Interviewer: A tryptophan stands out in a helical stretch of our target, a helix-turn-helix domain-containing protein from Roseivirga. The binder is an antibody Fv, numbered sequentially along each chain.

Target: MSKHNSNLNLQIIPEEQFNSRIDKIEGTLSELLEFVKHINKASVIPNMLTSDQVMEALNIKRWKFDQLIADGELEYIRKGRKIYVPEASIKQYFGIK

Starting binder: VH: QVQLVQSGAEVKKPGSSVKVSCKASGGDLLDVFISWVRQAPGQGLEWMGWILVVTGTTNYAQKFQGRVIITADESSNTAYMELNSLKSEDTAVYYCAKGAQPIYTRGRKHYIRALDIWGQGTMVTVSS VL: DIVLTQTPLSLPVSLGDQASISCRSSQSLLDSEGITWLHWYLQKPGQSPKLLIYKVSNRYSGVPDRFSGSGSGTDFTLKISRVEAEDLGVYFCSQIDETGAVTFGAGTKLELK

Backbone model:
Amino acid sequence: MSKHNSNLNLQIIPEEQFNSRIDKIEGTLSELLEFVKHINKASVIPNMLTSDQVMEALNIKRWKFDQLIADGELEYIRKGRKIYVPEASIKQYFGIK
Amino acid sequence: QVQLVQSGAEVKKPGSSVKVSCKASGGDLLDVFISWVRQAPGQGLEWMGWILVVTGTTNYAQKFQGRVIITADESSNTAYMELNSLKSEDTAVYYCAKGAQPIYTRGRKHYIRALDIWGQGTMVTVSS
Amino acid sequence: DIVLTQTPLSLPVSLGDQASISCRSSQSLLDSEGITWLHWYLQKPGQSPKLLIYKVSNRYSGVPDRFSGSGSGTDFTLKISRVEAEDLGVYFCSQIDETGAVTFGAGTKLELK
């Protein structure tokens, strides 16, 4: 159903610029995931993000999000025509436990 | 192992529309990009757009904005390209093509983002 | 839109010759992650295009080692060390940009003298 990926992409750009970008993404992701956890406590649905929430949290555009899905970097679950990305899949993509 | 089989040739009048189908076998289209690329007789390749089936996201070349509609039917494993307001300049072979899956080499994943599997092409002739 | 300019448009060869085809882009193809998504396709007469080289220099599955790709930034080259009859056809370079938009070069026809 879903595809997983490793962090191979992270090795190509200048290290300081790369690390700064990753730190910012991880901070934004942590904030969004805390917010989603708050919402999800009132629900039986696990900690899941919509595509728009993922794009906002990671500060990425649709093309990059679609690439992450197509490349198996992010897991997804389908409900009708919508997809949802488990929080754990995002943490795994960044190497966060 | 994936194969893409397209619908047959069509002859159309100017001002009409055409809808070409692209059916996959040997694998499903869910999480791959399907691009549509055309080639006028004796000319080069021209990208029209793509769809990512699982998200329904489309991206169209600016030249075709407003005239092209790319869709997919997951249950039949088929993508479609509809081109409206046909002109004689739209006479071409229309290809569908699938985005390549990543490969693994020495335990590392390598992304390709190229079109690895192409349909056989569908000739669309627009004449009065 | 990114424009890809191929030279020559026609390349007459004898079998066994070395062939070299150029693709020049209107702007750098190095993306924000340091990757260059430039690809080469071969379309043999009467056939659909086939992928030869992806990401500048990587041979796709089943492509003979007489094909090699090189280049960076705006200038890219496809080389065939010894042309065989099965190599005849039209070669296209292609790129995908950070919006997901795809463009092709106009093609280079590799044909017998």
């Amino acid at each position: 159903m879903s595809k997983h990926n490793s962090n191979l992409n992270l090795q190509i750009i200048p290290e300081e610029q790369f690390n700064s970008r990753i730190d910012k993404i991880e901070g934004t992701l942590s904030e969004l995931l805390e917010f989603v956890k708050h919402i999800n406590k009132a629900s039986v649905i696990p900690n899941m993000l919509t595509s728009d929430q993922v794009m906002e949290a990671l500060n990425i555009k649709r093309w990059k999000f679609d690439q992450l899905i197509a490349d198996g970097e992010l897991e997804y679950i389908r409900k009708g025509r919508k997809i949802y990305v488990p929080e754990a899949s995002i943490k795994q993509y960044f190497g966060i436990k | 192992q994936v194969q893409l089989v397209q619908s047959g040739a069509e002859v159309k009048k100017p001002g009409s529309s055409v809808k070409v189908s692209c059916k996959a076998s040997g694998g499903d289209l869910l999480d791959v990009f399907i691009s549509w690329v055309r080639q006028a007789p004796g000319q080069g390749l021209e990208w029209m757009g793509w769809i990512l089936v699982v998200t329904g996201t489309t991206n169209y070349a600016q030249k075709f904005q407003g005239r092209v509609i790319i869709t997919a039917d997951e249950s039949s494993n088929t993508a479609y390209m509809e081109l409206n307001s046909l002109k004689s300049e739209d006479t071409a072979v229309y290809y569908c093509a699938k985005g390549a899956q990543p490969i693994y080499t020495r335990g590392r994943k390598h992304y390709i983002r190229a079109l690895d599997i192409w349909g056989q092409g569908t000739m669309v002739t627009v004449s009065s | 839109d990114i424009v890809l300019t191929q030279t020559p448009l026609s390349l007459p060869v004898s079998l066994g010759d070395q062939a070299s085809i150029s693709c020049r882009s209107s702007q750098s193809l190095l993306d924000s992650e340091g990757i260059t998504w430039l690809h080469w396709y071969l379309q043999k007469p009467g056939q659909s295009p086939k992928l030869l080289i992806y990401k500048v220099s990587n041979r796709y599955s089943g492509v003979p080692d007489r094909f090699s790709g090189s280049g960076s930034g705006t200038d890219f080259t496809l080389k065939i060390s010894r042309v065989e009859a099965e190599d005849l056809g039209v070669y296209f370079c292609s790129q995908i940009d950070e919006t997901g938009a795809v463009t092709f070069g106009a093609g280079t026809k590799l044909e017998l003298k």

What kind of evidence do we have?

Designer: Every structure is a model of the complex, and every binding outcome is predicted rather than measured.

Interviewer: What does heavy-chain R113F do in CDR-H3?

Designer: The arginine has no known contacts, because the starting binder has no reliable pose. Predicted binding is reduced. The variant also lacks one, so the cause is unclear.

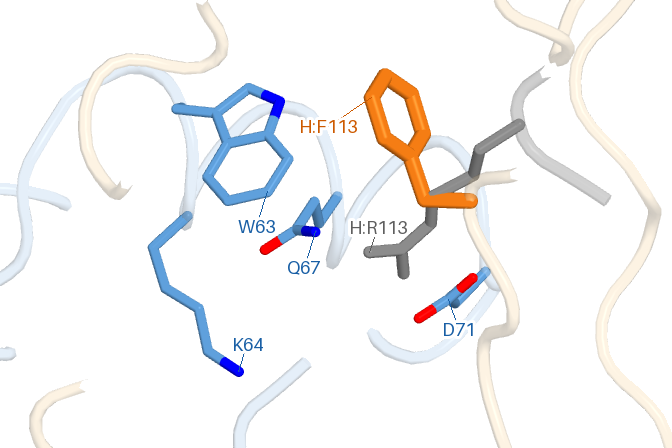
Heavy-chain R113F, with the old side chain gray, the new one orange, and target W63, K64, Q67 and D71 blue. Only one of the repeated predictions is pictured each time, with dashes for its possible hydrogen bonds; the text goes by what most predictions agree on, which may be fewer bonds.

Interviewer: And heavy-chain P102L, in the same loop?

Designer: The proline's partners are unknown too. Predicted binding is essentially unchanged, and the placement stays uncertain.

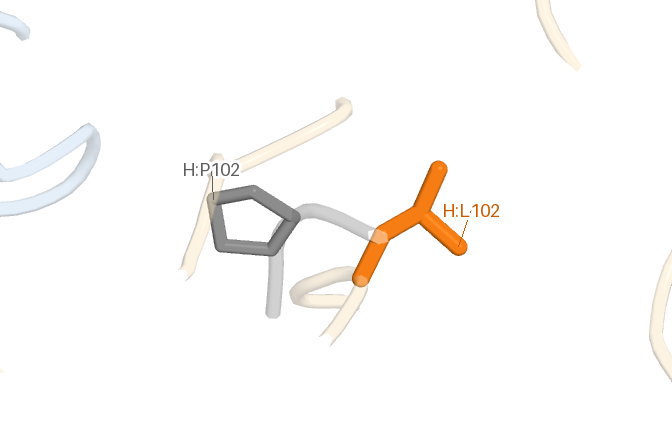
Heavy-chain P102L, with the old binder overlaid on the new pose and no target residue close enough to draw.

Interviewer: Suppose heavy-chain P102R and Y111F join light-chain G34L, in CDR-L1.

Designer: None has established contacts beforehand. Again predicted binding is about unchanged, with no dependable pose, so we keep the starting sequence.

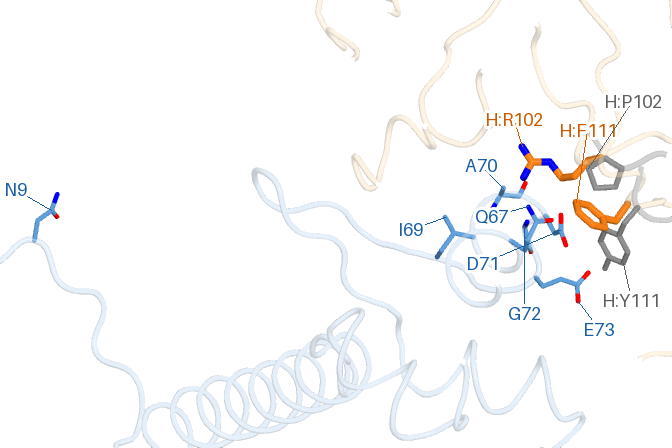
Heavy-chain Y111F and P102R, with target residues including Q67, A70, D71 and E73.

Interviewer: What about heavy-chain T57S in CDR-H2, heavy-chain P102L, and light-chain T99N in CDR-L3?

Designer: From that same uncertain start, predicted binding is improved, and this becomes the parent sequence. A credible pose emerges: heavy-chain S57 rests against target R62 and hydrogen-bonds to target D66, heavy-chain L102 meets target D71, and light-chain N99 grazes the tryptophan, target W63. Serine's small hydroxyl group plausibly suits that charged spot, but no substitution can take sole credit, and the leucine alone made little difference.

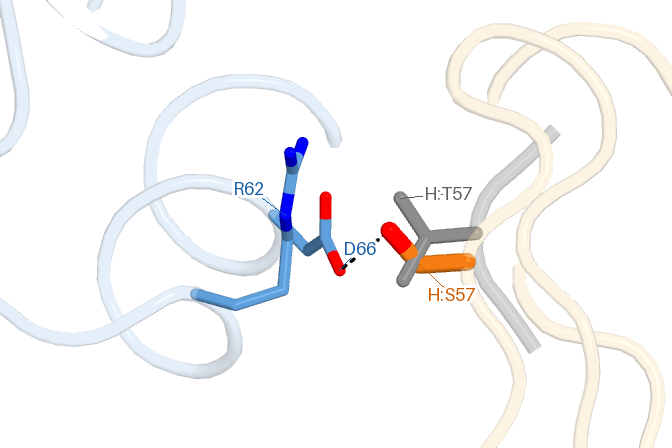
Heavy-chain T57S beside target R62 and D66.

Interviewer: Light-chain G100 only brushes target W63. How does G100L fare?

Designer: Predicted binding is sharply reduced, and the pose becomes unreliable. Perhaps there is little room for a side chain, or the loop needs glycine's flexibility.

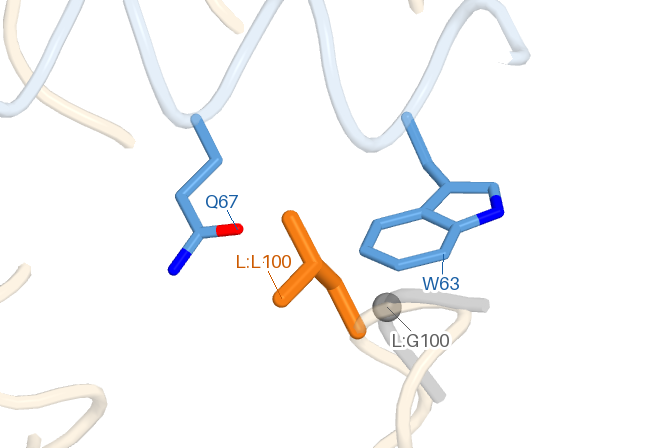
Light-chain G100L with target W63 and Q67.

Interviewer: Nearby, light-chain I96 lies against target W63. What happens with I96P?

Designer: That reduces predicted binding and leaves no trustworthy pose. Proline may remove a hydrophobic surface for the indole ring, or distort the loop.

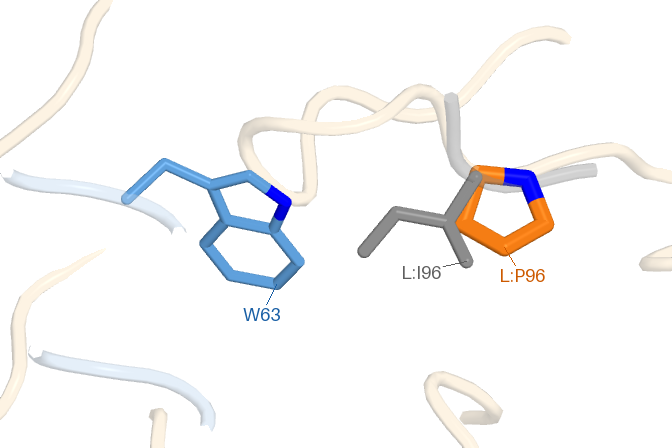
Light-chain I96P, overlaid on the earlier pose, with target W63.

Interviewer: Take heavy-chain Q101G with light-chain D31N.

Designer: The glutamine presses on target A70 and D71, while the aspartate has no consistent partner. Predicted binding is reduced. The glycine merely skims target Q67 and D71, and the asparagine remains unengaged. Lost packing may be responsible, even though heavy-chain L30 gains contact with target R78.

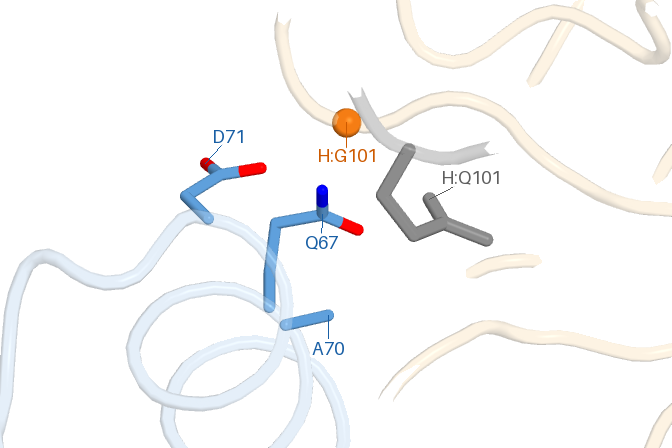
Heavy-chain Q101G with target Q67, A70 and D71.

Interviewer: How about heavy-chain L30Q, in CDR-H1, plus Y104E?

Designer: In the parent sequence, the leucine lightly touches target Y76 and R78, and the tyrosine holds no lasting contact. The pair reduces predicted binding, with no clear pose. Such sparse contacts don't explain why.

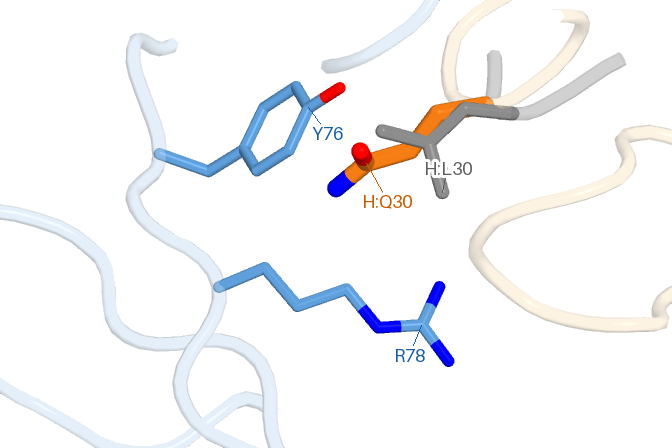
Heavy-chain L30Q with target Y76 and R78.

Interviewer: And heavy-chain D31M, L52H and V54W together?

Designer: The aspartate grazes target A70 and Y76, the leucine sits against target D66, and the valine against target Y76. Predicted binding is greatly reduced, and the model cannot place the variant reliably. Tryptophan could crowd the valine's spot, though any of the three might contribute.

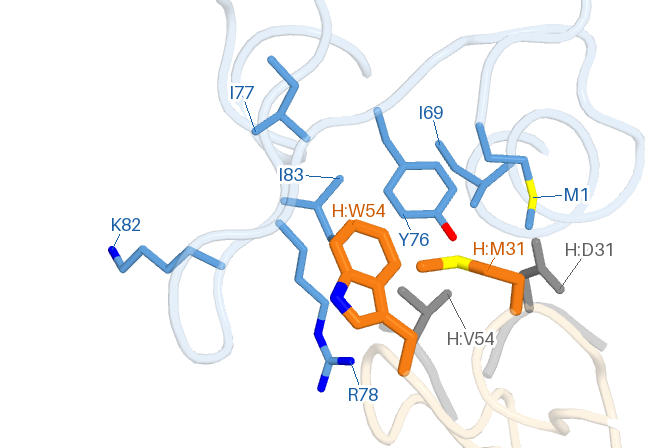
Heavy-chain V54W and D31M, overlaid on the earlier pose, with target residues including I69, Y76 and R78.

Interviewer: What of heavy-chain L52M with light-chain E33D and G100Q?

Designer: The leucine contacts target D66, the glutamate forms a salt bridge with target K64, and the glycine borders target W63. Here predicted binding is reduced and the pose is uncertain. The shorter aspartate may reach the lysine poorly, and glutamine, like leucine earlier, may not fit the glycine's place.

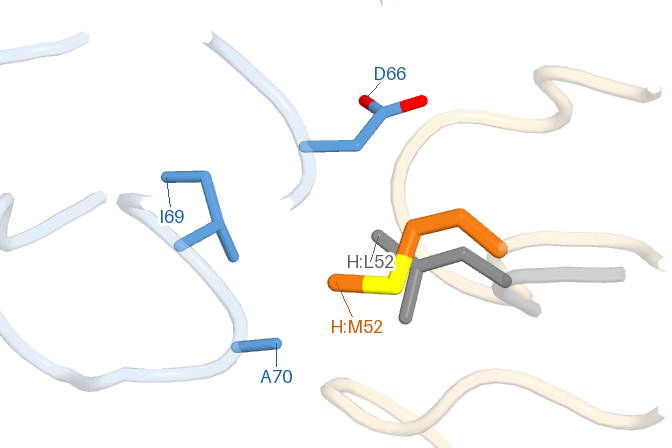
Heavy-chain L52M with target D66, I69 and A70.

Interviewer: Consider heavy-chain G99M with R113Y.

Designer: The glycine has no stable target contact. The arginine packs and hydrogen-bonds with target Q67 and forms a salt bridge with target D71, but lies near the likewise positive target K64. Predicted binding is greatly improved, giving a new parent sequence.

Heavy-chain Y113 lies against target W63 and Q67 and hydrogen-bonds to target D71, while the methionine stays unengaged. The pose shifts, bringing heavy-chain V54 and T55 onto target I69 and giving up some other contacts. Tyrosine may relieve repulsion while keeping a polar link. Phenylalanine, which fared poorly here, lacks that hydroxyl, but it had a different background, and the methionine could also help by shaping the loop.

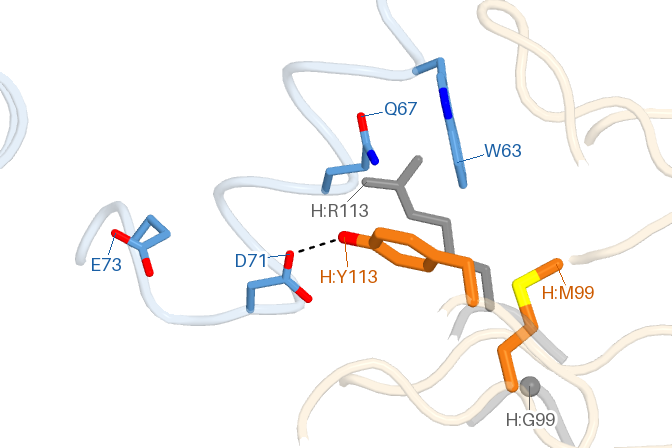
Heavy-chain R113Y and G99M with target W63, Q67, D71 and E73.

Interviewer: What follows from heavy-chain K109S and light-chain E33G?

Designer: The lysine just reaches target E73, and the glutamate pairs with target K64. Predicted binding is markedly reduced. In a shifted pose, the serine skims target A70 and D71, the glycine loses the salt bridge, and heavy-chain Y111 loses its hydrogen bond to target E73. Removing two complementary charges is a likely cause.

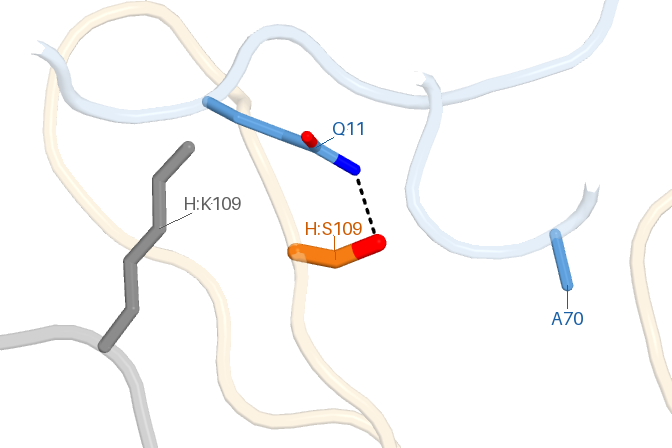
Heavy-chain K109S, with the old binder overlaid on the new pose, and target Q11 and A70.

Interviewer: Heavy-chain V53 makes only glancing contact with target R78. What does V53P do?

Designer: It improves predicted binding and joins the parent sequence. Proline's contact is just as faint, but the pose moves. Heavy-chain L102 gains a backbone hydrogen bond to target D71, and both it and heavy-chain Y111 settle against target E73, while some packing on target D66 and D71 is lost. The benefit seems indirect, perhaps from a stiffer CDR-H2.

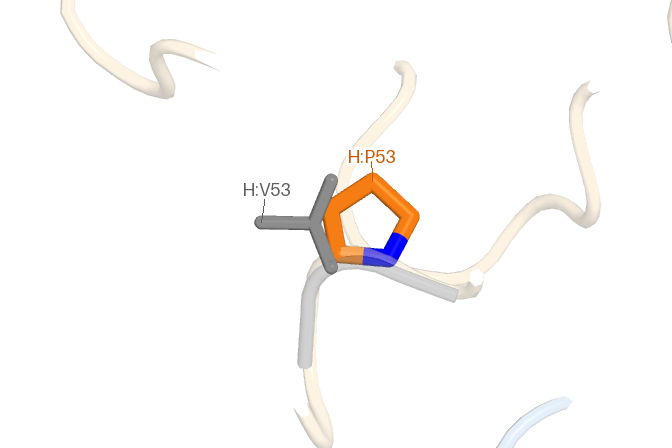
Heavy-chain V53P, with no target residue near enough to draw.

Interviewer: And heavy-chain F33L and V54K with light-chain G100L?

Designer: The phenylalanine spans target W63, D66, Q67 and A70. The valine contacts target I69 and Y76, with a backbone hydrogen bond to target R78, and the glycine skirts target W63. Predicted binding is strongly reduced, with no convincing pose. Losing the ring or putting lysine near the target's arginine could hurt, but light-chain G100L was already damaging alone.

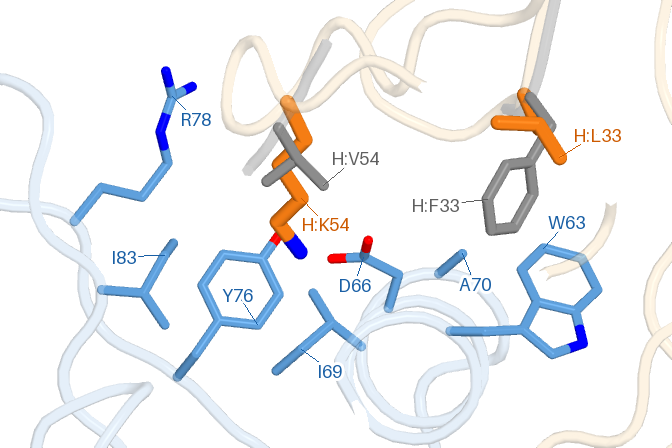
Heavy-chain F33L and V54K, overlaid on the earlier pose, with target residues including W63, I69, Y76 and R78.

Interviewer: Heavy-chain T55 hydrogen-bonds to target D66 and touches target I69. How about T55Y?

Designer: Predicted binding is effectively unchanged, so the threonine stays. In a shifted pose, tyrosine hydrogen-bonds to target R62 and D66 and lies against target F65, D66 and I83. The wider contact may only offset the cost of accommodating it.

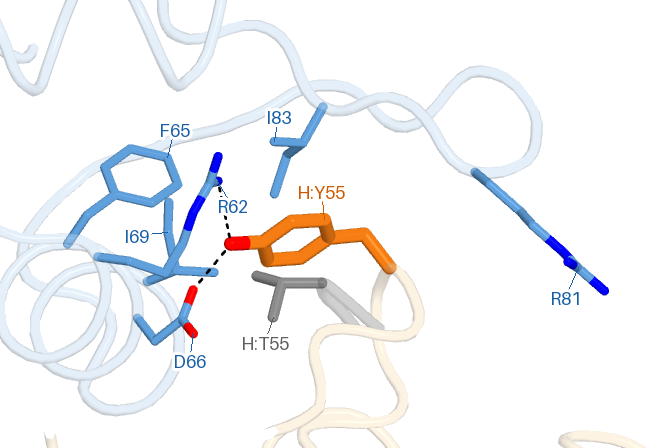
Heavy-chain T55Y with target residues including R62, F65, D66 and I83.

Interviewer: What about heavy-chain L30I, T55I and L102N?

Designer: Heavy-chain L30 grazes target R78, the threonine contacts target D66 and I69, and heavy-chain L102 engages target D71 and E73. Together they greatly reduce predicted binding. The pose shifts, with heavy-chain I30 against target R78 and heavy-chain I55 against target F65, D66, I69 and I83. However, the threonine's hydrogen bond is gone, the asparagine disengages, and heavy-chain K109 loses a salt bridge with target E73. Those losses probably outweigh the added packing.

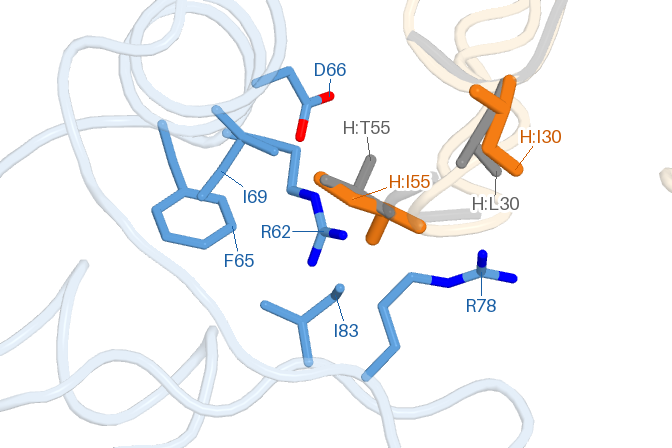
Heavy-chain T55I and L30I, with the old binder overlaid on the new pose, and target residues including F65, D66, R78 and I83.

Interviewer: Which design comes out best overall?

Designer: The one carrying heavy-chain V53P, T57S, G99M, P102L and R113Y with light-chain T99N. Its predicted binding is greatly improved over the start, and its interface is modeled with confidence.

Its sequence: VH: QVQLVQSGAEVKKPGSSVKVSCKASGGDLLDVFISWVRQAPGQGLEWMGWILPVTGSTNYAQKFQGRVIITADESSNTAYMELNSLKSEDTAVYYCAKMAQLIYTRGRKHYIYALDIWGQGTMVTVSS VL: DIVLTQTPLSLPVSLGDQASISCRSSQSLLDSEGITWLHWYLQKPGQSPKLLIYKVSNRYSGVPDRFSGSGSGTDFTLKISRVEAEDLGVYFCSQIDENGAVTFGAGTKLELK

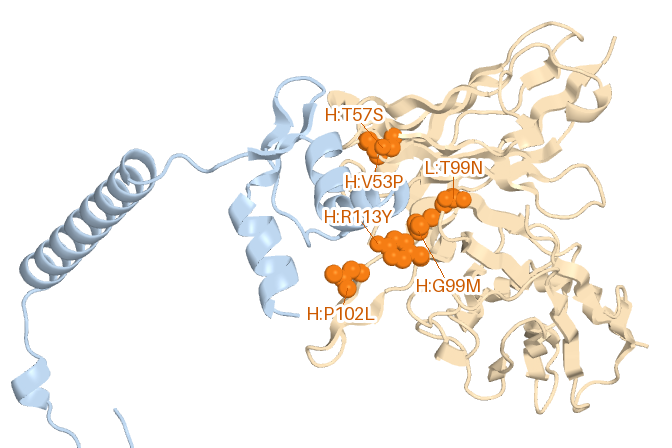
The whole final complex, with the target pale blue, the binder pale orange, and side chains that differ from the start as orange spheres.

Interviewer: So what does this target want from a binder?

Designer: The predictions favor aromatic and hydrophobic cover for target W63, from heavy-chain F33, W50 and Y113 and light-chain I96. They favor hydroxyls facing the target's acids: heavy-chain T55 and S57 at D66, Y113 at D71, and Y111 at E73. Aliphatic heavy-chain L52, V54 and L102 supply packing, and heavy-chain P53 appears to help indirectly. Opposite charges pair light-chain E33 with target K64, heavy-chain K109 with target E73, and heavy-chain framework E74 with target R78.

They disfavor enlarging light-chain G100 or putting proline at light-chain 96. From combined substitutions, and so less certainly, they also disfavor removing those salt bridges, placing bulk or charge at heavy-chain 54, and trading hydrogen bonds for extra hydrophobic contact.